Student: How does a binder grip a site where exposed leucines sit among acidic and amide side chains? It has to cover hydrophobic surface without leaving the polar groups unpaired. The target is bacterial Cys-tRNA(Pro)/Cys-tRNA(Cys) deacylase: MSNKTAKTNAVRILDTNNISYELREYEVDEEHIDALHVANSLSVNPEGIYKTLVLKGNVEPFLVAVIPANTHLDMKKFAKVSGNKNCEMLPLKDLLNVTGYIRGGCSPIGMKKQFPTYIEELAILQDQICISAGKRGLQIILNPEDLKNLIEAKFEDITQFDS

The starting minibinder, our first reference, is: MSSEERRQRLARRFHEYHFQRAFDRANKDNPEEAREFYRALKAVLETGSEADFARFVALYQRLQ

Here is the predicted structure of the unmutated complex.
Amino acid sequence: MSNKTAKTNAVRILDTNNISYELREYEVDEEHIDALHVANSLSVNPEGIYKTLVLKGNVEPFLVAVIPANTHLDMKKFAKVSGNKNCEMLPLKDLLNVTGYIRGGCSPIGMKKQFPTYIEELAILQDQICISAGKRGLQIILNPEDLKNLIEAKFEDITQFDS
Amino acid sequence: MSSEERRQRLARRFHEYHFQRAFDRANKDNPEEAREFYRALKAVLETGSEADFARFVALYQRLQ
């Protein structure tokens, strides 16, 4: 029997579009949420763990960045590639209303509306990346090109190295 | 920016962000393959050629 019910909106969309993916569960530890801890919990390489950030732009009201969890978004690069003069992080209080997801469970797949989405181009090097399934403690592992095409994202240089 | 320069930039960013962890992980399991991985990365940094990039990506993905 095939998977007959999507457990989150993100998973339902993957099933509907016949996208290959794996689901991995991990125990949520609100005191240890860094990429290395998540990677160890999921038995996946840390460079493949991606976080989803939602931003406001001066041209685009809402924007999405998908970047390696152990990196930082470069605001200047992101504003430029997204066609905005400036961008700022979406306040946490607005996340549920804008995306339909809560903090720690925000997937780039299946938000309430389709927003312009940019994936860090280092993802091209990965066979698979790990993103939120839209629920805390549940991750999707899938091919980054499949993700890009599914959510109509662009691969761009949007992260910064702190040295 | 040329395609070669873009591939070199991507290799440099990989080196800065991910290489050390990936190399150490590979070196524990298969030191010979880890050395090939490092040589493949160096080749992309030097040439940016499509062939060097493809080899580097294939080796990296195999090591995961």

Tutor: It uses its first and third helices. All structures and binding outcomes here are computed, not measured.

Student: Explain what R9H/Y17F/H18F does to binding. In helix 1, R9 pairs with target E121, Y17 hydrogen-bonds to the target backbone from T159 to F161, and H18 touches target E47 and P68.

Tutor: It leaves predicted binding about unchanged. H9 bonds to target D157, F18 adds target L122, and F17 keeps much of its packing without the hydrogen bonds. The tyrosine hydroxyl seems dispensable.

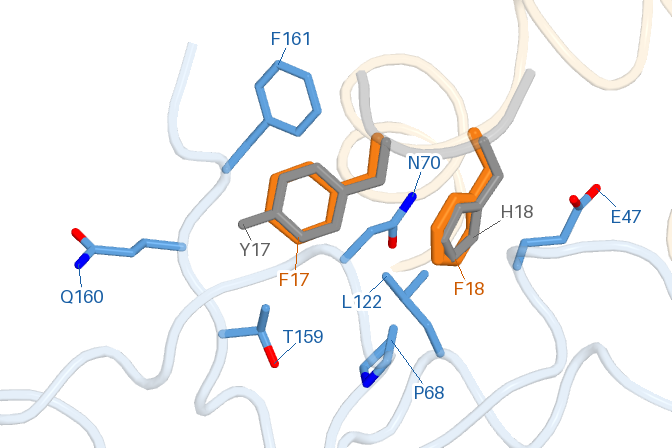
Y17F/H18F near target E47, P68, L122 and F161, with old side chains gray, new ones orange and target residues blue. The close-ups each come from a single predicted structure, whose polar contacts are dashed; the description keeps to bonds found in a majority of the models.

Student: Does Y17V/V57K improve binding, or is it a liability? Y17 also lies against target T71 and L122, while V57 in helix 3 grazes target L125.

Tutor: It's a predicted liability. K57 bonds to the backbone of target I124, but V17 reaches only target F161. Valine may be too short, though neither replacement is tested alone.

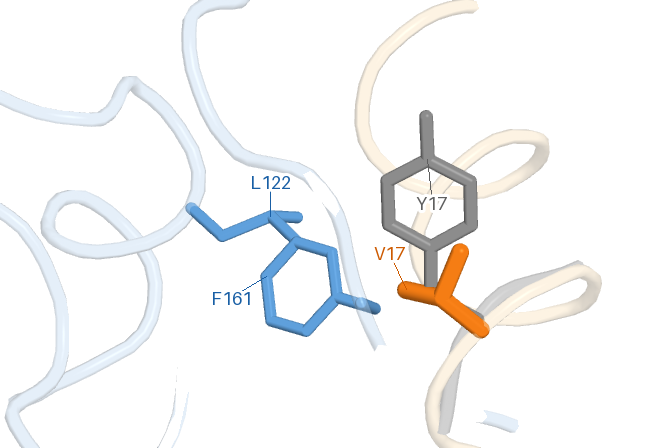
Y17V near target L122 and F161, with the old binder overlaid on the new pose.

Student: With R13K/E16R, would the binder hold more firmly? R13 forms salt bridges with target E120 and D157, and E16 touches target F161.

Tutor: No, about as firmly, by prediction. K13 keeps both bridges and adds target E121, while R16 still meets target F161. Retaining positive charge at 13 probably satisfies this acidic cluster.

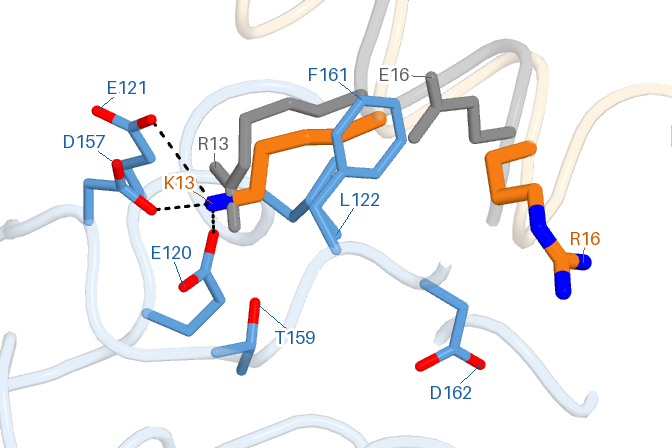
R13K/E16R beside target E120, E121, D157 and F161.

Student: Explain what F56A/Q61A does in helix 3. F56 rests on target L125, and Q61 bonds to that leucine's backbone.

Tutor: It greatly impairs predicted binding. A56 has no lasting contact, and A61 touches only target D127. Lost hydrophobic cover, the lost hydrogen bond, or both could be responsible.

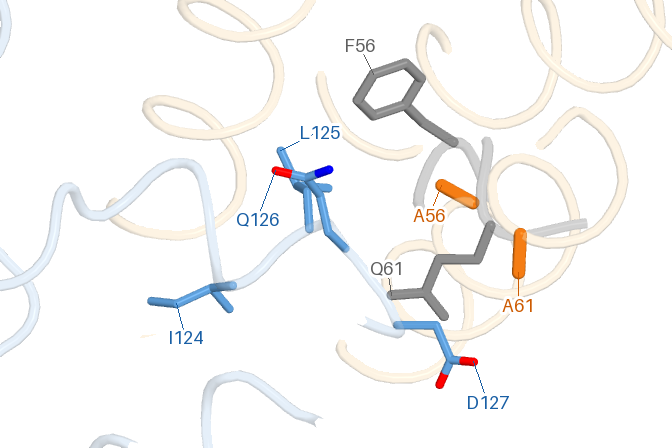
F56A/Q61A beside target I124 through D127.

Student: Does L10N/F14L/R25K help or hurt? L10 touches target E121 and L122, F14 covers target L125, and R25 engages target N45 and E47.

Tutor: It hurts predicted binding badly, leaving no reliable bound arrangement. Polar asparagine may suit the leucine surface poorly, but there are no contacts to settle the cause.

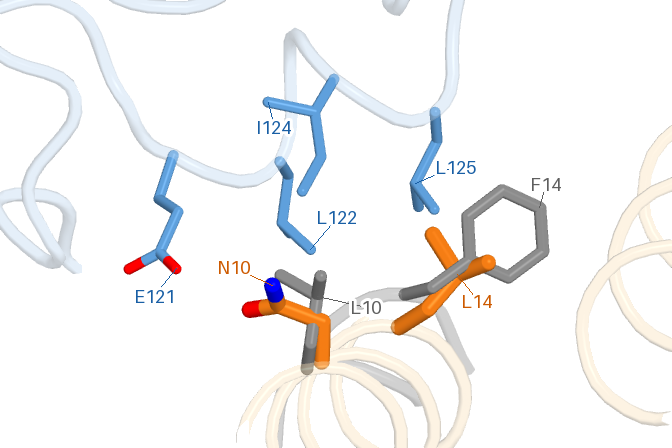
L10N/F14L with target E121, L122 and L125.

Student: Would F14Q/H18Y tighten the hold? It replaces the rings lying against target L125 and against target E47 and P68.

Tutor: No, the expected hold is similar. Q14 still meets target L125, and Y18 keeps target E47 while bonding to target N70. Position 14 apparently needn't be aromatic, at least in this pairing.

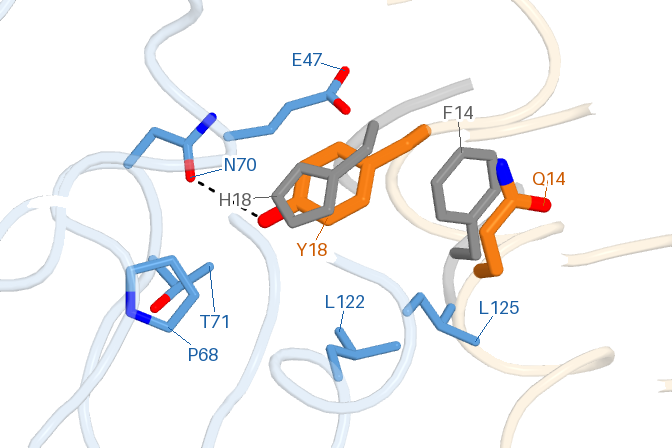
F14Q/H18Y near target E47, N70 and L125.

Student: Explain what Q61Y does alone. Besides its backbone bond, Q61 touches target Q126 and D127.

Tutor: It sharply impairs predicted binding. Y61 retains that packing but loses the bond to target L125, and binder Q64 loses its bond to target Q126. Packing alone seems insufficient here.

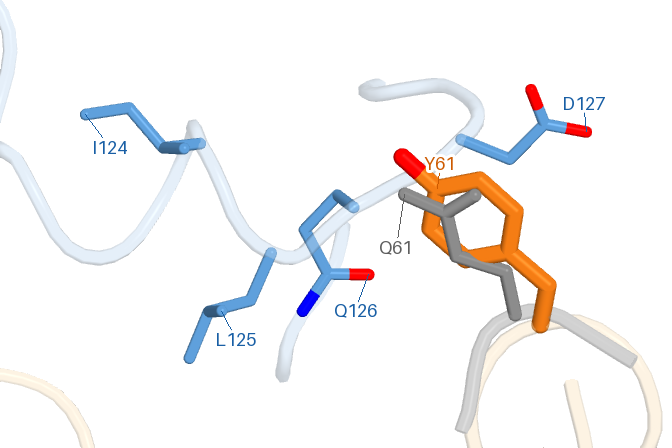
Q61Y beside target L125, Q126 and D127.

Student: Is R6Y/K28R an improvement or a liability? In helix 1, R6 forms a salt bridge with target E121, while K28 has no steady partner.

Tutor: It improves predicted binding and becomes the reference. Y6 hydrogen-bonds to target E121 and lies against target I124, while R28 stays unengaged. Tyrosine plausibly suits this mixed polar and hydrophobic edge, though its effect isn't isolated.

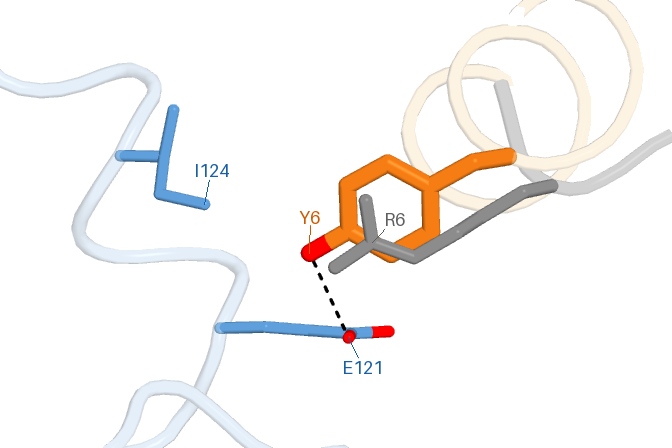
R6Y beside target E121 and I124.

Student: Would R13E/F14Y/R25N hold more firmly? R13 faces the target's acidic cluster, F14 its L125, and R25 its N45 and E47.

Tutor: No, far less firmly in the prediction, with no dependable pose. Glutamate among acids probably causes repulsion, and asparagine cannot form a salt bridge, but the individual effects remain unknown.

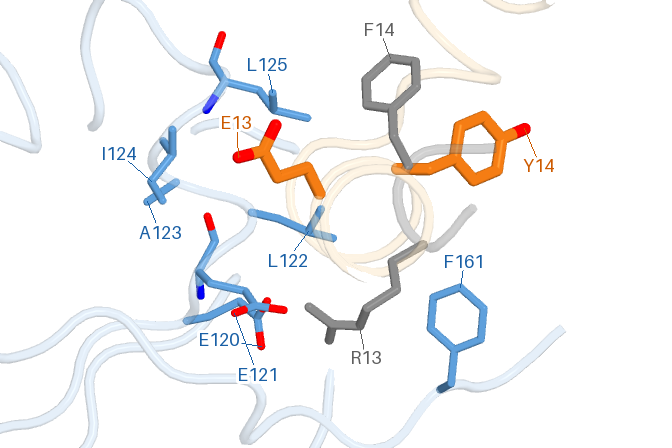
R13E/F14Y overlaid on the earlier design's pose, near target E120, E121 and L125.

Student: Explain what R13H/F56H/Q64V does. R13 pairs with the target's acids, F56 covers its L125, and the binder's terminal Q64 bonds to target Q126.

Tutor: It severely impairs modelled binding, and the contacts become uncertain. Mostly neutral histidine likely supplies neither arginine's charge nor phenylalanine's hydrophobicity, and valine's side chain cannot hydrogen-bond.

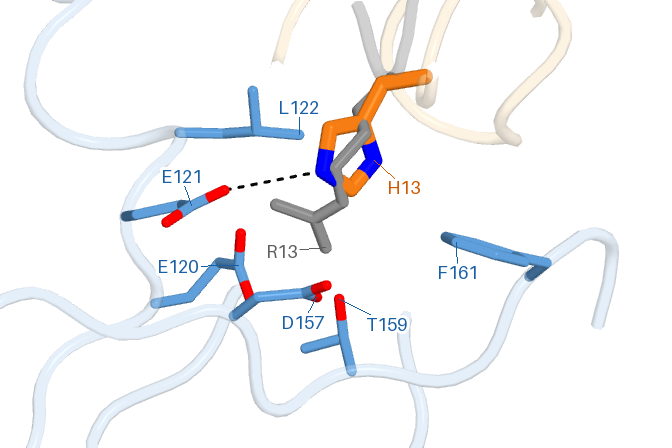
R13H among target E120, E121 and D157.

Student: Does Q61R help or hurt? The reference still has glutamine bonding to the backbone of target L125.

Tutor: It improves predicted binding and joins the reference. R61 bonds to the target backbone at I124, L125 and Q126, and binder Y17 regains a bond to target F161. Arginine's reach and multiple donors probably suit these backbone carbonyls.

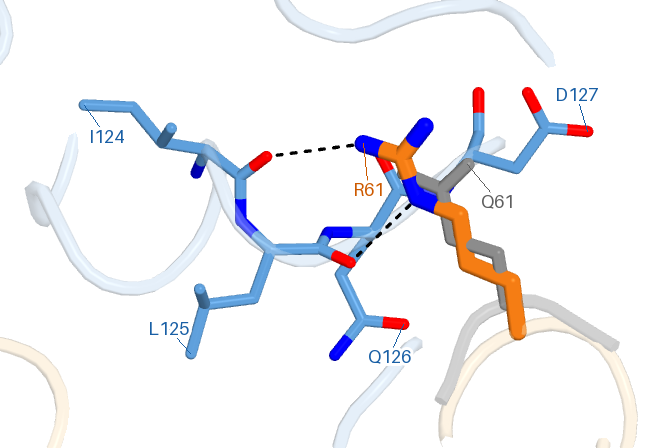
Q61R beside target I124, L125 and Q126.

Student: Would F14W/F56H give a firmer grip? Both phenylalanines rest on target L125.

Tutor: No, the predicted grip is much weaker. W14 still touches that leucine, but H56 loses steady contact. This echoes the other F56 replacements, although tryptophan's bulk may also contribute.

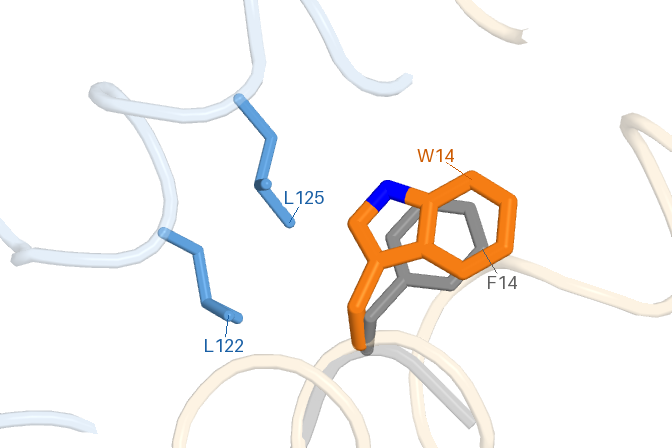
F14W near target L122 and L125.

Student: Explain what R9H does alone, given R9's salt bridge to target E121.

Tutor: It leaves computed binding essentially unchanged, so the reference stands. H9 hydrogen-bonds to the same glutamate, suggesting that charge is optional here.

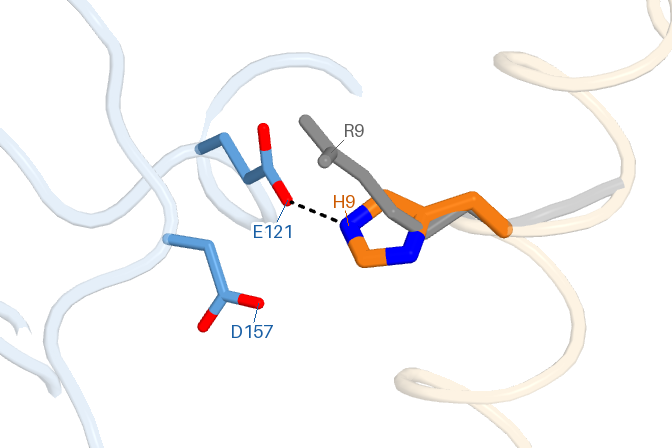
R9H near target E121 and D157.

Student: Is L10R/R21Y/V57Y a gain or a liability? L10 touches target E121, R21 meets target P46, and V57 skims target L125.

Tutor: A large predicted liability, with no trustworthy placement to explain it. Crowding near the target's leucines is one possibility.

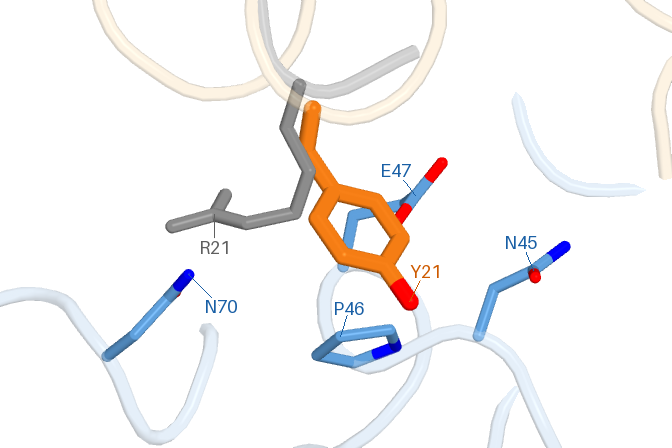
R21Y near target N45, P46 and E47.

Student: Would F14I/R61W hold more tightly? F14 covers target L125, and R61 bonds to the backbone around it.

Tutor: No, a far looser hold is predicted, without a convincing pose. Tryptophan probably cannot reproduce arginine's bonds, though isoleucine may share the blame.

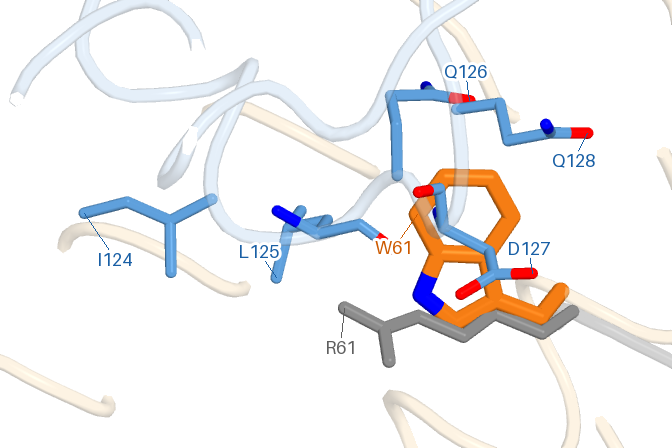
R61W overlaid on the earlier design's pose, beside target I124 through Q128.

Student: Explain what E4R/R9H/Y17M does. E4 has no steady partner, R9 pairs with target E121, and Y17 sits among target T71, L122 and T159 through F161.

Tutor: It enhances predicted binding and becomes the reference. M17 keeps that packing without backbone bonds, H9 bonds to target E121, and R4 remains unengaged. Since R9H alone is neutral, flexible methionine may fit better, or E4R may complement the acidic site from afar. The contacts don't decide it.

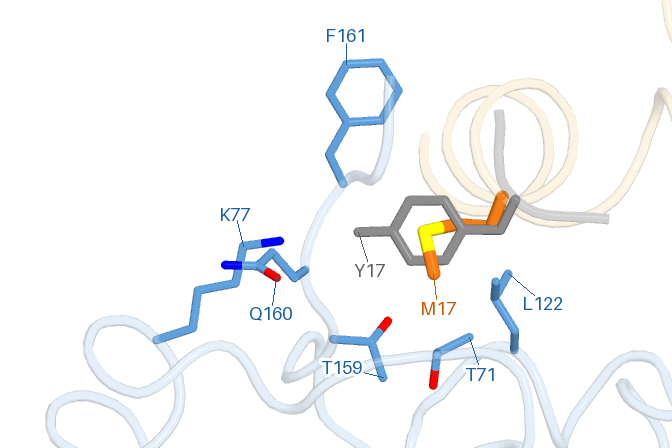
Y17M among target T71, L122, T159 and F161.

Student: Which design is best overall?

Tutor: The one carrying E4R/R6Y/R9H/Y17M/K28R/Q61R, predicted to bind far better than the start: MSSREYRQHLARRFHEMHFQRAFDRANRDNPEEAREFYRALKAVLETGSEADFARFVALYRRLQ

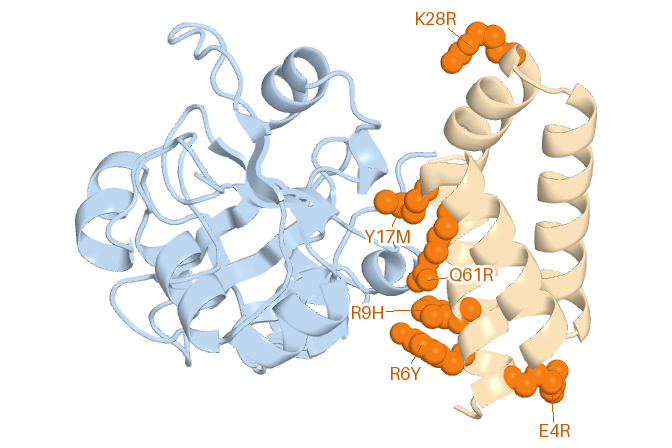
The final complex, with the target pale blue, the binder pale orange and changed side chains as orange spheres.

Student: What does this target want from a binder?

Tutor: The predictions most clearly favor arginine at binder position 61, donating hydrogen bonds to the target backbone around L125. From combined replacements, they also favor a positive side chain at 13 for the acidic cluster, phenylalanine at 56 over target L125, tyrosine at 6, and a long or aromatic hydrophobe at 17. Binder L10 and R25 seem worth keeping, while positions 9, 16 and 18 tolerate some change. Position 14 accepts glutamine alongside H18Y, but its other replacements all occur in designs predicted to be much weaker.

The predictions argue against aromatic rings at 61 and, less certainly, against losing the positive charge at 13, a short side chain at 17, or a small or polar one at 56.